Nanobody variants against a Bacillus YopX family protein

Our target was a YopX family protein from Bacillus. Its binding site was built largely from strands and loops, with hydrophobic side chains lying among many acidic ones.

The target had this sequence: MNTAYRVWDGEQMHYWDDKGISLEIKGIEWVLWRDDGDGGRVKIAESHEEDTALMWGAGVKDKNRKEIYVADIAGGERYNYRWFNVLIKFGEYEQDASGGEYSGSECIGFYAEAIDPEERDEFGCRVIQEYERQESLLEFTGVEVIGNAYQNPEMLGGAAE

The binder, a nanobody of 124 residues, started as follows: QVQLQESGGGLVQAGGSLRLSCTTSGFKSPIGAISWFRQAPGEEREFVGAINLIQSILDYADSVKGRFTISRDNAKNTFYLQMNSLKTEDTAVYYCAKSNKLSLSRSPESAKYWGQGTQVTVSS

Folding the sequences together gives this model.
């Protein structure tokens, strides 16, 4: 069992399995270190810096065997719609397993959220169904990571709100 | 258009509790953070706490850690600030704010949208 994580330092993404990387955590505070080759460590990034972020792996891999992380942008391949993009999030969400009945289940965990949930086609019909707005990561087959929110902010079209 | 509305302020005795609400509308994107700030008369706005929208990471000012808790209700598009063990120095106008930045920031300058504020008064 691995503790998968990555850190955005404001310019580059660093992964838990990069050579010489270690993460120090104290509550919500963290520091990312890299070995300097002489038994010492160099600080790469830390939580109080404005342009940094720590992201956890979801514990699942995409169709190309890539680890999926929080803030990943992925293509949804449901019903052959490869353009249906989602953002990987962690938190509370509702899962409707009843097929449209009243009671949805409240869940806590990693989930996929539609990036443009109000998208409509040329006839004014919704492209994305209500239950597709937020779904458990385990419901997706064929998900492909295509970027992330830090390296590819342009892919989050609603970000300029 | 993005809108934020605080509610739930009022008068409370020291040692008491109060829950503020920040009802949000008009933002479609999961990017950024919802933050709480407070401002006493004649002082600058002071960071209270924040929750980032992507992974629900929480940050609190040292002065409120262990006493204040931020939570959210996605069904109501509402964020809460639960304030326990209130002290007279907690008296202020409390604001919720939204940042569009991907990283958390304690700076008021990082916030793009602000609510109108709600008064909290803690009496001894």
């Amino acid at each position: 069992m691995n503790t998968a994580y990555r850190v955005w330092d404001g310019e580059q993404m660093h992964y838990w399995d990069d050579k010489g990387i270690s993460l120090e955590i104290k509550g919500i505070e963290w520091v990312l270190w890299r070995d300097d080759g002489d038994g010492g460590r160099v600080k790469i990034a830390e939580s109080h810096e404005e342009d940094t972020a720590l992201m956890w792996g979801a514990g699942v891999k995409d169709k190309n065997r890539k680890e999926i992380y929080v803030a990943d942008i992925a293509g949804g391949e449901r019903y052959n719609y490869r353009w249906f993009n989602v953002l990987i999030k962690f938190g509370e969400y509702e899962q409707d397993a009843s097929g449209g009945e009243y009671s949805g289940s409240e869940c806590i965990g990693f989930y996929a959220e539609a990036i443009d949930p109000e998208e409509r086609d040329e006839f004014g019909c919704r492209v994305i169904q209500e239950y597709e707005r937020q779904e458990s990561l385990l419901e997706f087959t064929g998900v492909e990571v295509i970027g992330n929110a830090y390296q590819n902010p342009e892919m989050l079209g609603g970000a300029a709100e | 258009q993005v809108q934020l509305q605080e509610s739930g302020g009022g008068l409370v005795q020291a040692g008491g509790s109060l829950r503020l609400s920040c009802t949000t509308s008009g933002f479609k994107s999961p990017i950024g953070a919802i933050s709480w700030f407070r401002q006493a008369p004649g002082e600058e706005r002071e960071f209270v706490g924040a929750i980032n929208l992507i992974q629900s990471i929480l940050d609190y000012a040292d002065s409120v850690k262990g006493r204040f808790t931020i939570s959210r209700d996605n069904a109501k598009n509402t964020f809460y600030l639960q304030m326990n063990s209130l002290k007279t120095e907690d008296t202020a106008v409390y604001y919720c704010a939204k940042s569009n930045k991907l990283s958390l920031s304690r700076s008021p300058e990082s916030a793009k949208y602000w609510g109108q504020g709600t008064q909290v008064t803690v009496s001894s």

Numbering runs sequentially along each chain, without an antibody scheme. Every structure here was computed and every outcome inferred from those predictions, so nothing was measured.

In the starting model, the binder's three loops shared the site. CDR1 lay by target Leu87 and Leu156, CDR2 ran along the strand bearing target Lys89 and Phe90, and CDR3 reached target Glu50, Asp51 and Tyr150. Each step was made on the best design so far, which I'll call the baseline.

We began in CDR2. With I57Y, the predicted association with the target seemed to hold. Binder Ile57 had only grazed target Leu54, whereas the tyrosine lay against target Leu54 and Trp56 and hydrogen-bonded to both. These added contacts brought no clear advantage, and the mutation was not kept.

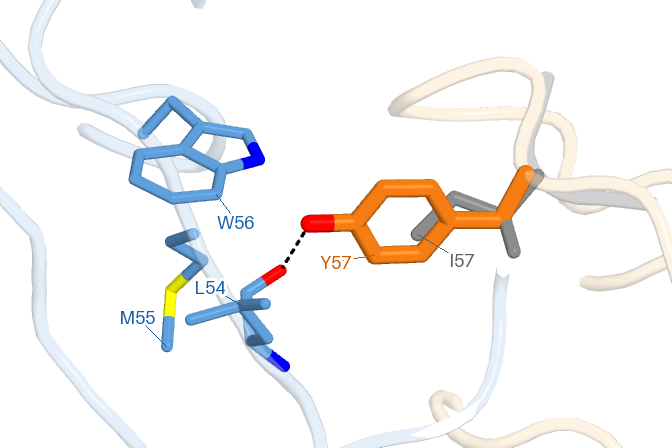
I57Y beside target Leu54, Met55 and Trp56, with the old side chain in gray, the new one in orange and target residues in blue. The close-ups each come from a single predicted structure, whose polar contacts are dashed; the text counts only contacts that most of the models share.

Following I54F, also in CDR2, the target was predicted to be bound worse than by the baseline. Binder Ile54 had rested against target Ala71 and Lys89, its backbone hydrogen-bonded to that of target Phe90. The variant could not be placed reliably, perhaps because a rigid ring was too bulky there. Isoleucine stayed.

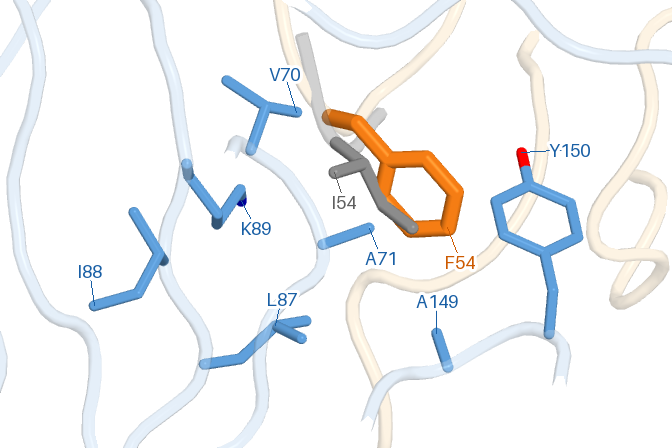
I54F laid onto the earlier pose, near target Ala71, Leu87 and Lys89.

When D59T in CDR2 and S103R in CDR3 were introduced, the modelled complex was weaker. Binder Asp59 had touched target Ile28, and binder Ser103 target Asp51. Arginine might seem a natural partner for that acidic loop, but no dependable arrangement emerged. Both mutations were dropped, with the blame unresolved.

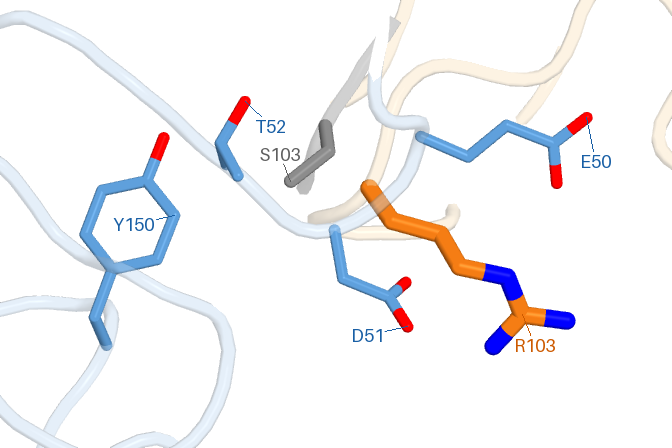
S103R beside target Glu50, Asp51, Thr52 and Tyr150.

The P30L variant, altered in CDR1, was predicted to bind more tightly than the baseline. Binder Pro30 had leaned on target Leu87. Leucine reached target Glu113 and Ile115 and made a backbone hydrogen bond to target Lys89, although binder Ser29 lost its bond to target Glu161. Replacing proline frees the backbone, and leucine offers a longer hydrophobic side chain, so either may have helped. This became the baseline.

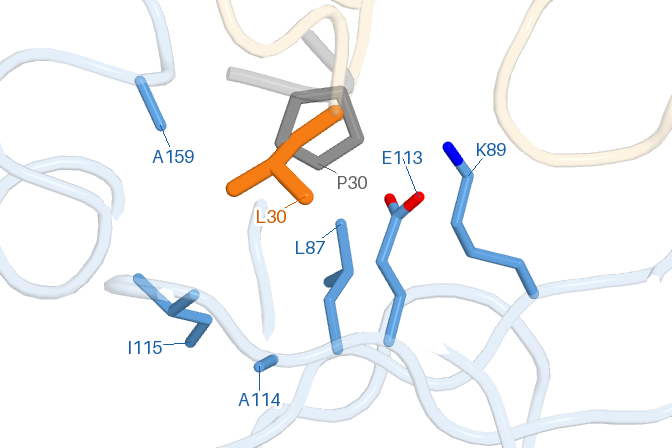
P30L among target Leu87, Lys89, Glu113 and Ile115.

Given L30A and S103E, the binder was expected to bind far worse. Binder Leu30 had held the patch we just saw, while binder Ser103 touched target Asp51 and bonded to the backbone of target Thr52. The variant had no trustworthy placement. Alanine removes most of leucine's packing surface, and glutamate brings negative charge to an acidic loop, so either could have been responsible. Neither was kept.

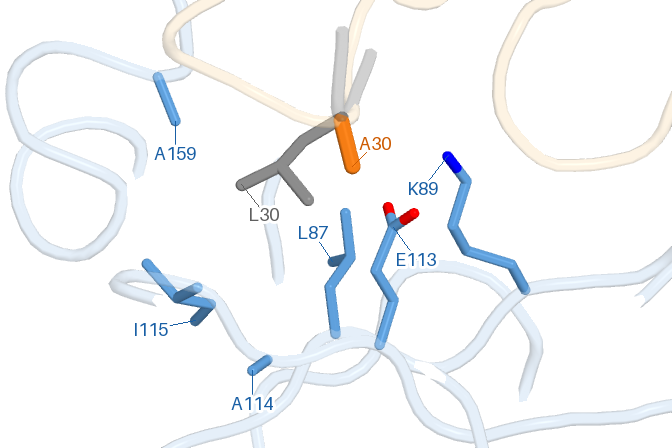
L30A laid onto the earlier pose, near target Leu87, Glu113 and Ile115.

With Q55R in CDR2, the computed association seemed to deteriorate sharply. Binder Gln55 had lain against target Val70 and hydrogen-bonded to the backbone of target Leu54 and Trp56. Arginine left the binding geometry uncertain, possibly because its length and charge suited that partly hydrophobic spot poorly. Glutamine remained.

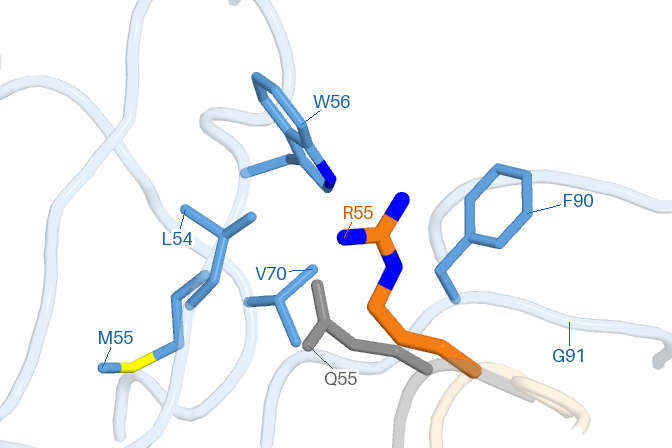
Q55R laid onto the earlier pose, near target Leu54, Trp56 and Val70.

Following L30F, predicted binding was worse than the baseline's. The phenylalanine merely brushed target Glu113, Ala114 and Ile115, and leucine's backbone bond to target Lys89 was gone. Being hydrophobic was apparently not enough, since a flat ring cannot adapt as a branched aliphatic chain can. Leucine stayed.

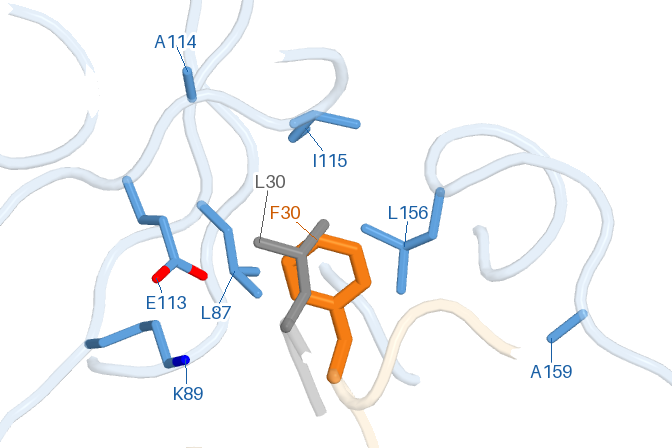
L30F beside target Lys89, Glu113, Ala114 and Ile115.

When S103T was introduced, the modelled complex was about as tight as before. Threonine kept serine's contact with target Asp51 and hydrogen-bonded to that residue instead of the backbone of target Thr52. It looked like an even trade between small hydroxyl side chains, and the baseline was unchanged.

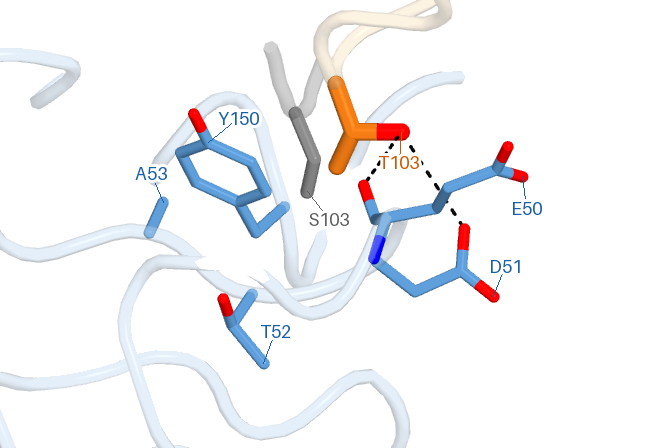
S103T beside target Glu50, Asp51 and Thr52.

The S56H variant, in CDR2, was computed to bind less tightly than the baseline. Binder Ser56 had hydrogen-bonded to the backbone of target Phe90, a residue that histidine scarcely reached. A short hydroxyl probably fitted against the strand where a ring could not, and serine was retained.

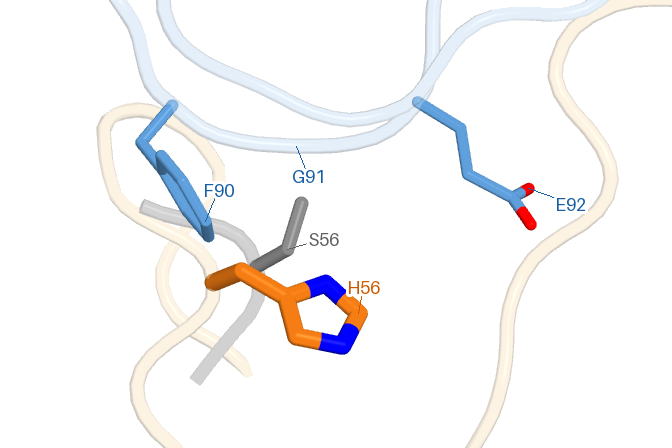
S56H beside target Phe90, Gly91 and Glu92.

Given Y113N in CDR3, the binder was expected to bind worse. Binder Tyr113 had only skimmed target Glu161, and asparagine made no lasting contact. Elsewhere, binder Leu30 lost its bond to target Lys89, and binder Ser103 its packing against target Asp51. The tyrosine may therefore have supported the binder's own loops. It stayed in place.

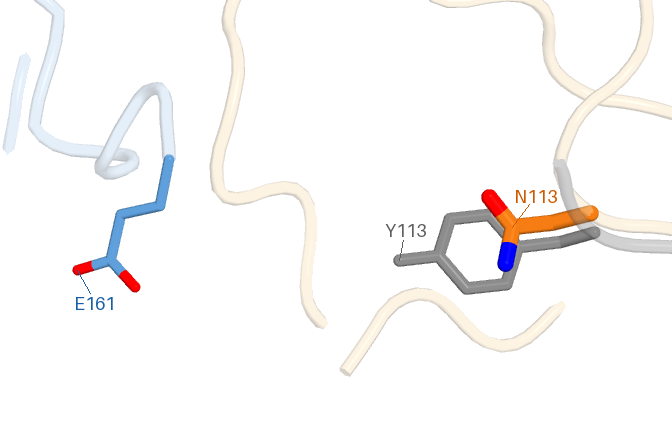
Y113N near target Glu161.

With I54L, the predicted association seemed to deteriorate. Binder Ile54 had contacted target Ala71 and paired with the backbone of target Phe90, but the leucine variant found no convincing fit and was set aside. Leucine is the same size as isoleucine and branches farther from the backbone. Together with the phenylalanine result, this suggested that exact shape mattered here.

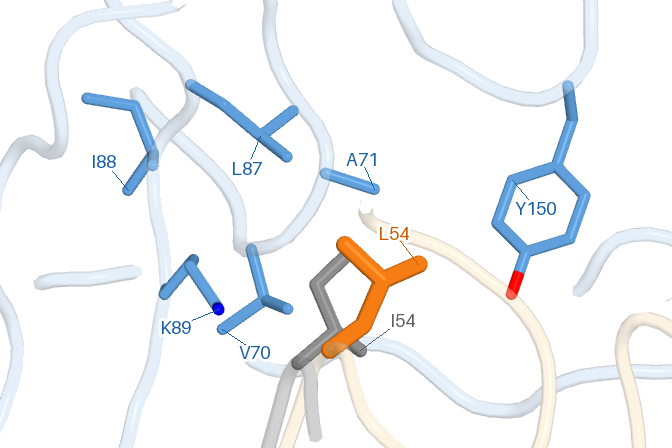
I54L laid onto the earlier pose, near target Val70, Ala71 and Leu87.

Following S29L and I31V in CDR1, the target was predicted to be bound far better than by the baseline. Binder Ser29 had lacked a stable partner, whereas Leu29 bonded through its backbone to target Lys89. Binder Ile31 had touched target Leu156, and Val31 instead met target Ala159 and Ala160. In CDR3, Leu102 gained contact with target Ala160, and Lys112 bonded to the backbone of target Glu161. The pair may have seated the binder better against the target's C-terminal tail, though neither mutation was tested alone. Both were carried forward.

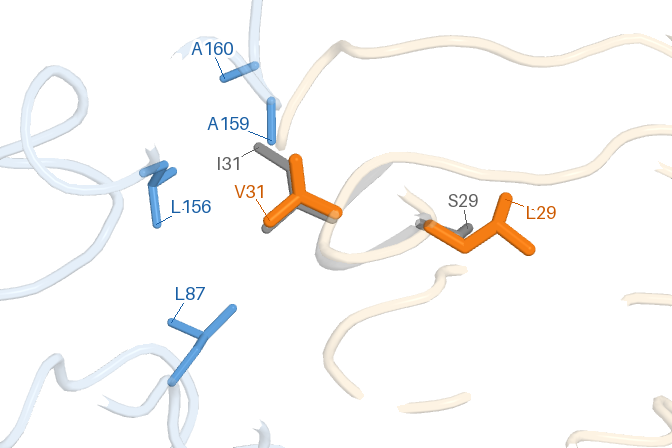
S29L and I31V near target Leu87, Leu156, Ala159 and Ala160.

When N52E in CDR2 and S103T in CDR3 were introduced, the modelled complex was tighter. Binder position 52 had no consistent target contact before or after. Binder Thr103 lay against target Asp51 and Thr52 and bonded to the backbone of target Glu50, where serine had bonded to that of Thr52. Binder Ile54 also gained contact with target Leu87. S103T alone had been neutral, but on an earlier baseline, so the gain could not be assigned to either mutation. Both joined the baseline.

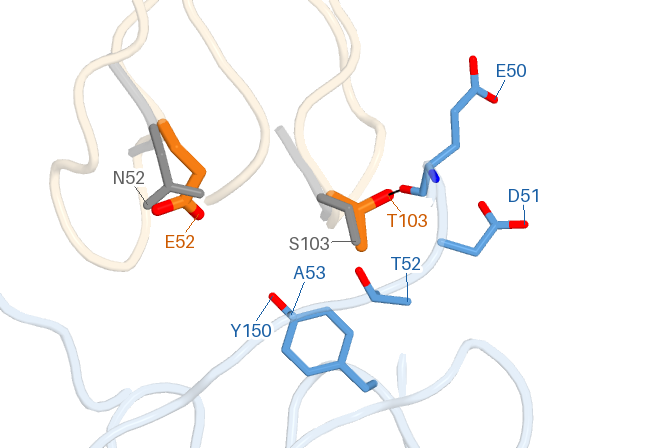
N52E and S103T, with target Glu50, Asp51, Thr52 and Tyr150.

The Q55M variant was predicted to bind about as tightly as the baseline. Methionine gave up glutamine's hydrogen bond to the backbone of target Leu54 but still nestled against target Met55 and Val70. Set beside the arginine result, this suggested that a neutral side chain of similar length mattered more than that bond. The baseline kept glutamine.

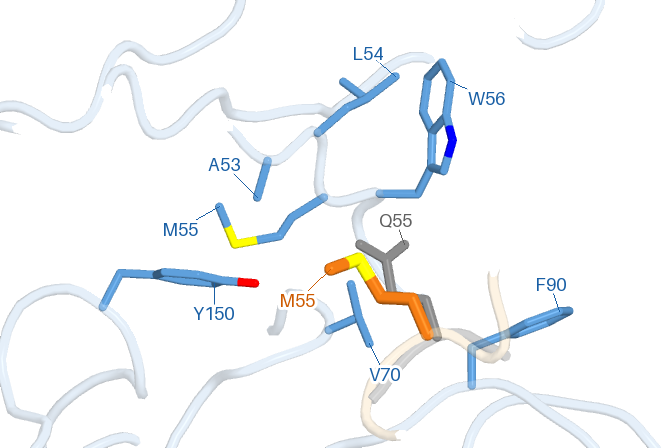
Q55M beside target Leu54, Met55 and Val70.

Given N100R and L104T in CDR3, the binder was expected to bind far worse. Binder Asn100 had lain against target Ala160 and Glu161, bonding to the latter's backbone. Arginine formed salt bridges with target Glu50, Asp51 and Glu161, while binder position 104 exchanged a faint contact with target Glu50 for one with His48. However, the binder shifted. CDR2 picked up contacts, but binder Leu29 and Leu30 lost their bonds to target Lys89, and Leu30 left target Glu113. The salt bridges may have come at CDR1's expense, though L104T could also have contributed. Neither mutation was kept.

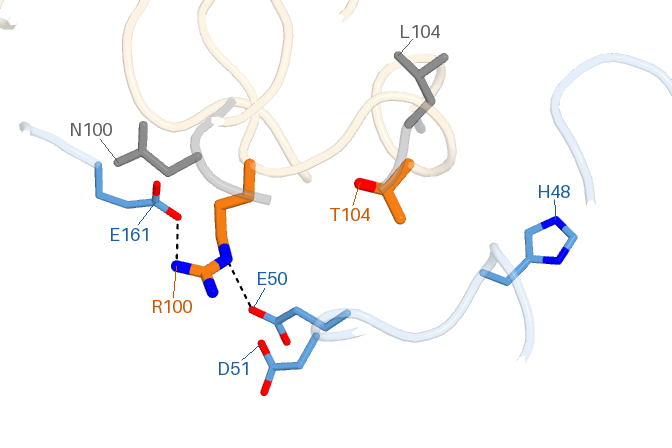
N100R and L104T, with the old binder laid onto the new pose, near target His48, Glu50, Asp51 and Glu161.

With L30K, the computed association seemed to deteriorate greatly. By then, binder Leu30 sat among target Leu87, Glu113, Ile115, Leu156 and Ala159. Lysine kept the backbone bond to target Lys89 but none of that packing, and binder Leu29, Asn100 and Lys112 lost hydrogen bonds to the target. A charged tip was probably unwelcome in this mostly hydrophobic patch, despite the nearby glutamate. Leucine remained.

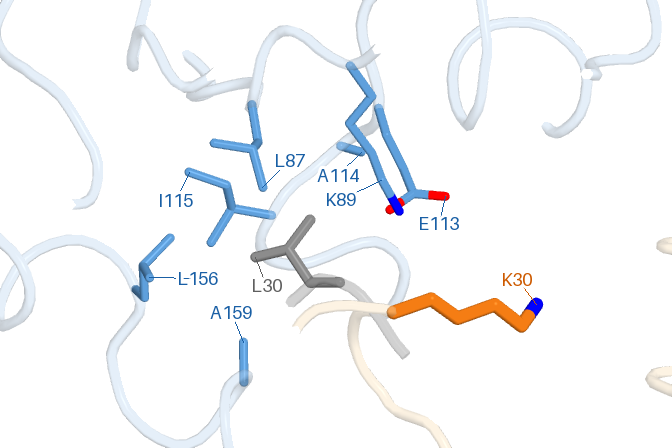
L30K among target Leu87, Glu113, Ile115, Leu156 and Ala159.

The best design of the series thus carried S29L, P30L, I31V, N52E and S103T. It was predicted to bind far better than the start, with a confidently modelled interface.

Its sequence was: QVQLQESGGGLVQAGGSLRLSCTTSGFKLLVGAISWFRQAPGEEREFVGAIELIQSILDYADSVKGRFTISRDNAKNTFYLQMNSLKTEDTAVYYCAKSNKLTLSRSPESAKYWGQGTQVTVSS

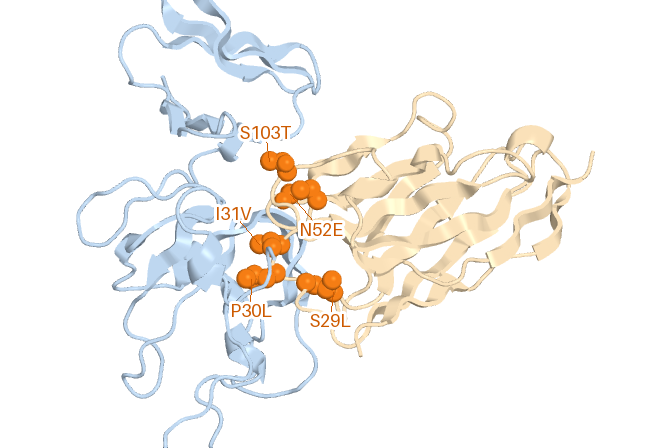
The whole final complex, with the target in pale blue, the binder in pale orange and side chains that differ from the start as orange spheres.

So what did this target want from a binder? The predictions favored backbone hydrogen bonds from binder positions 29, 30, 53 and 54 to target Lys89 and Phe90, surrounded by well-fitted aliphatic side chains. That meant leucine at 30 for the hydrophobic patch, Leu29 and Val31 as a pair, and isoleucine at 54. Nearby, they favored neutral glutamine or methionine at binder position 55 and a small serine at 56.

In CDR3, the preferred design held the target's tail through Asn100, Leu102 and Lys112, and met its acidic loop through Lys101, Ser105 and a small hydroxyl side chain at 103, ultimately threonine accompanied by Glu52 in CDR2. Binder Tyr113 was worth keeping despite its slight contact.

The predictions argued against proline, phenylalanine or lysine at binder position 30, a reshaped side chain at 54, arginine at 55 and histidine at 56. Paired mutations that placed long, charged residues at 100 or 103 also lost ground. Acidic as this site was, the models favored close fit and backbone hydrogen bonding over added positive charge.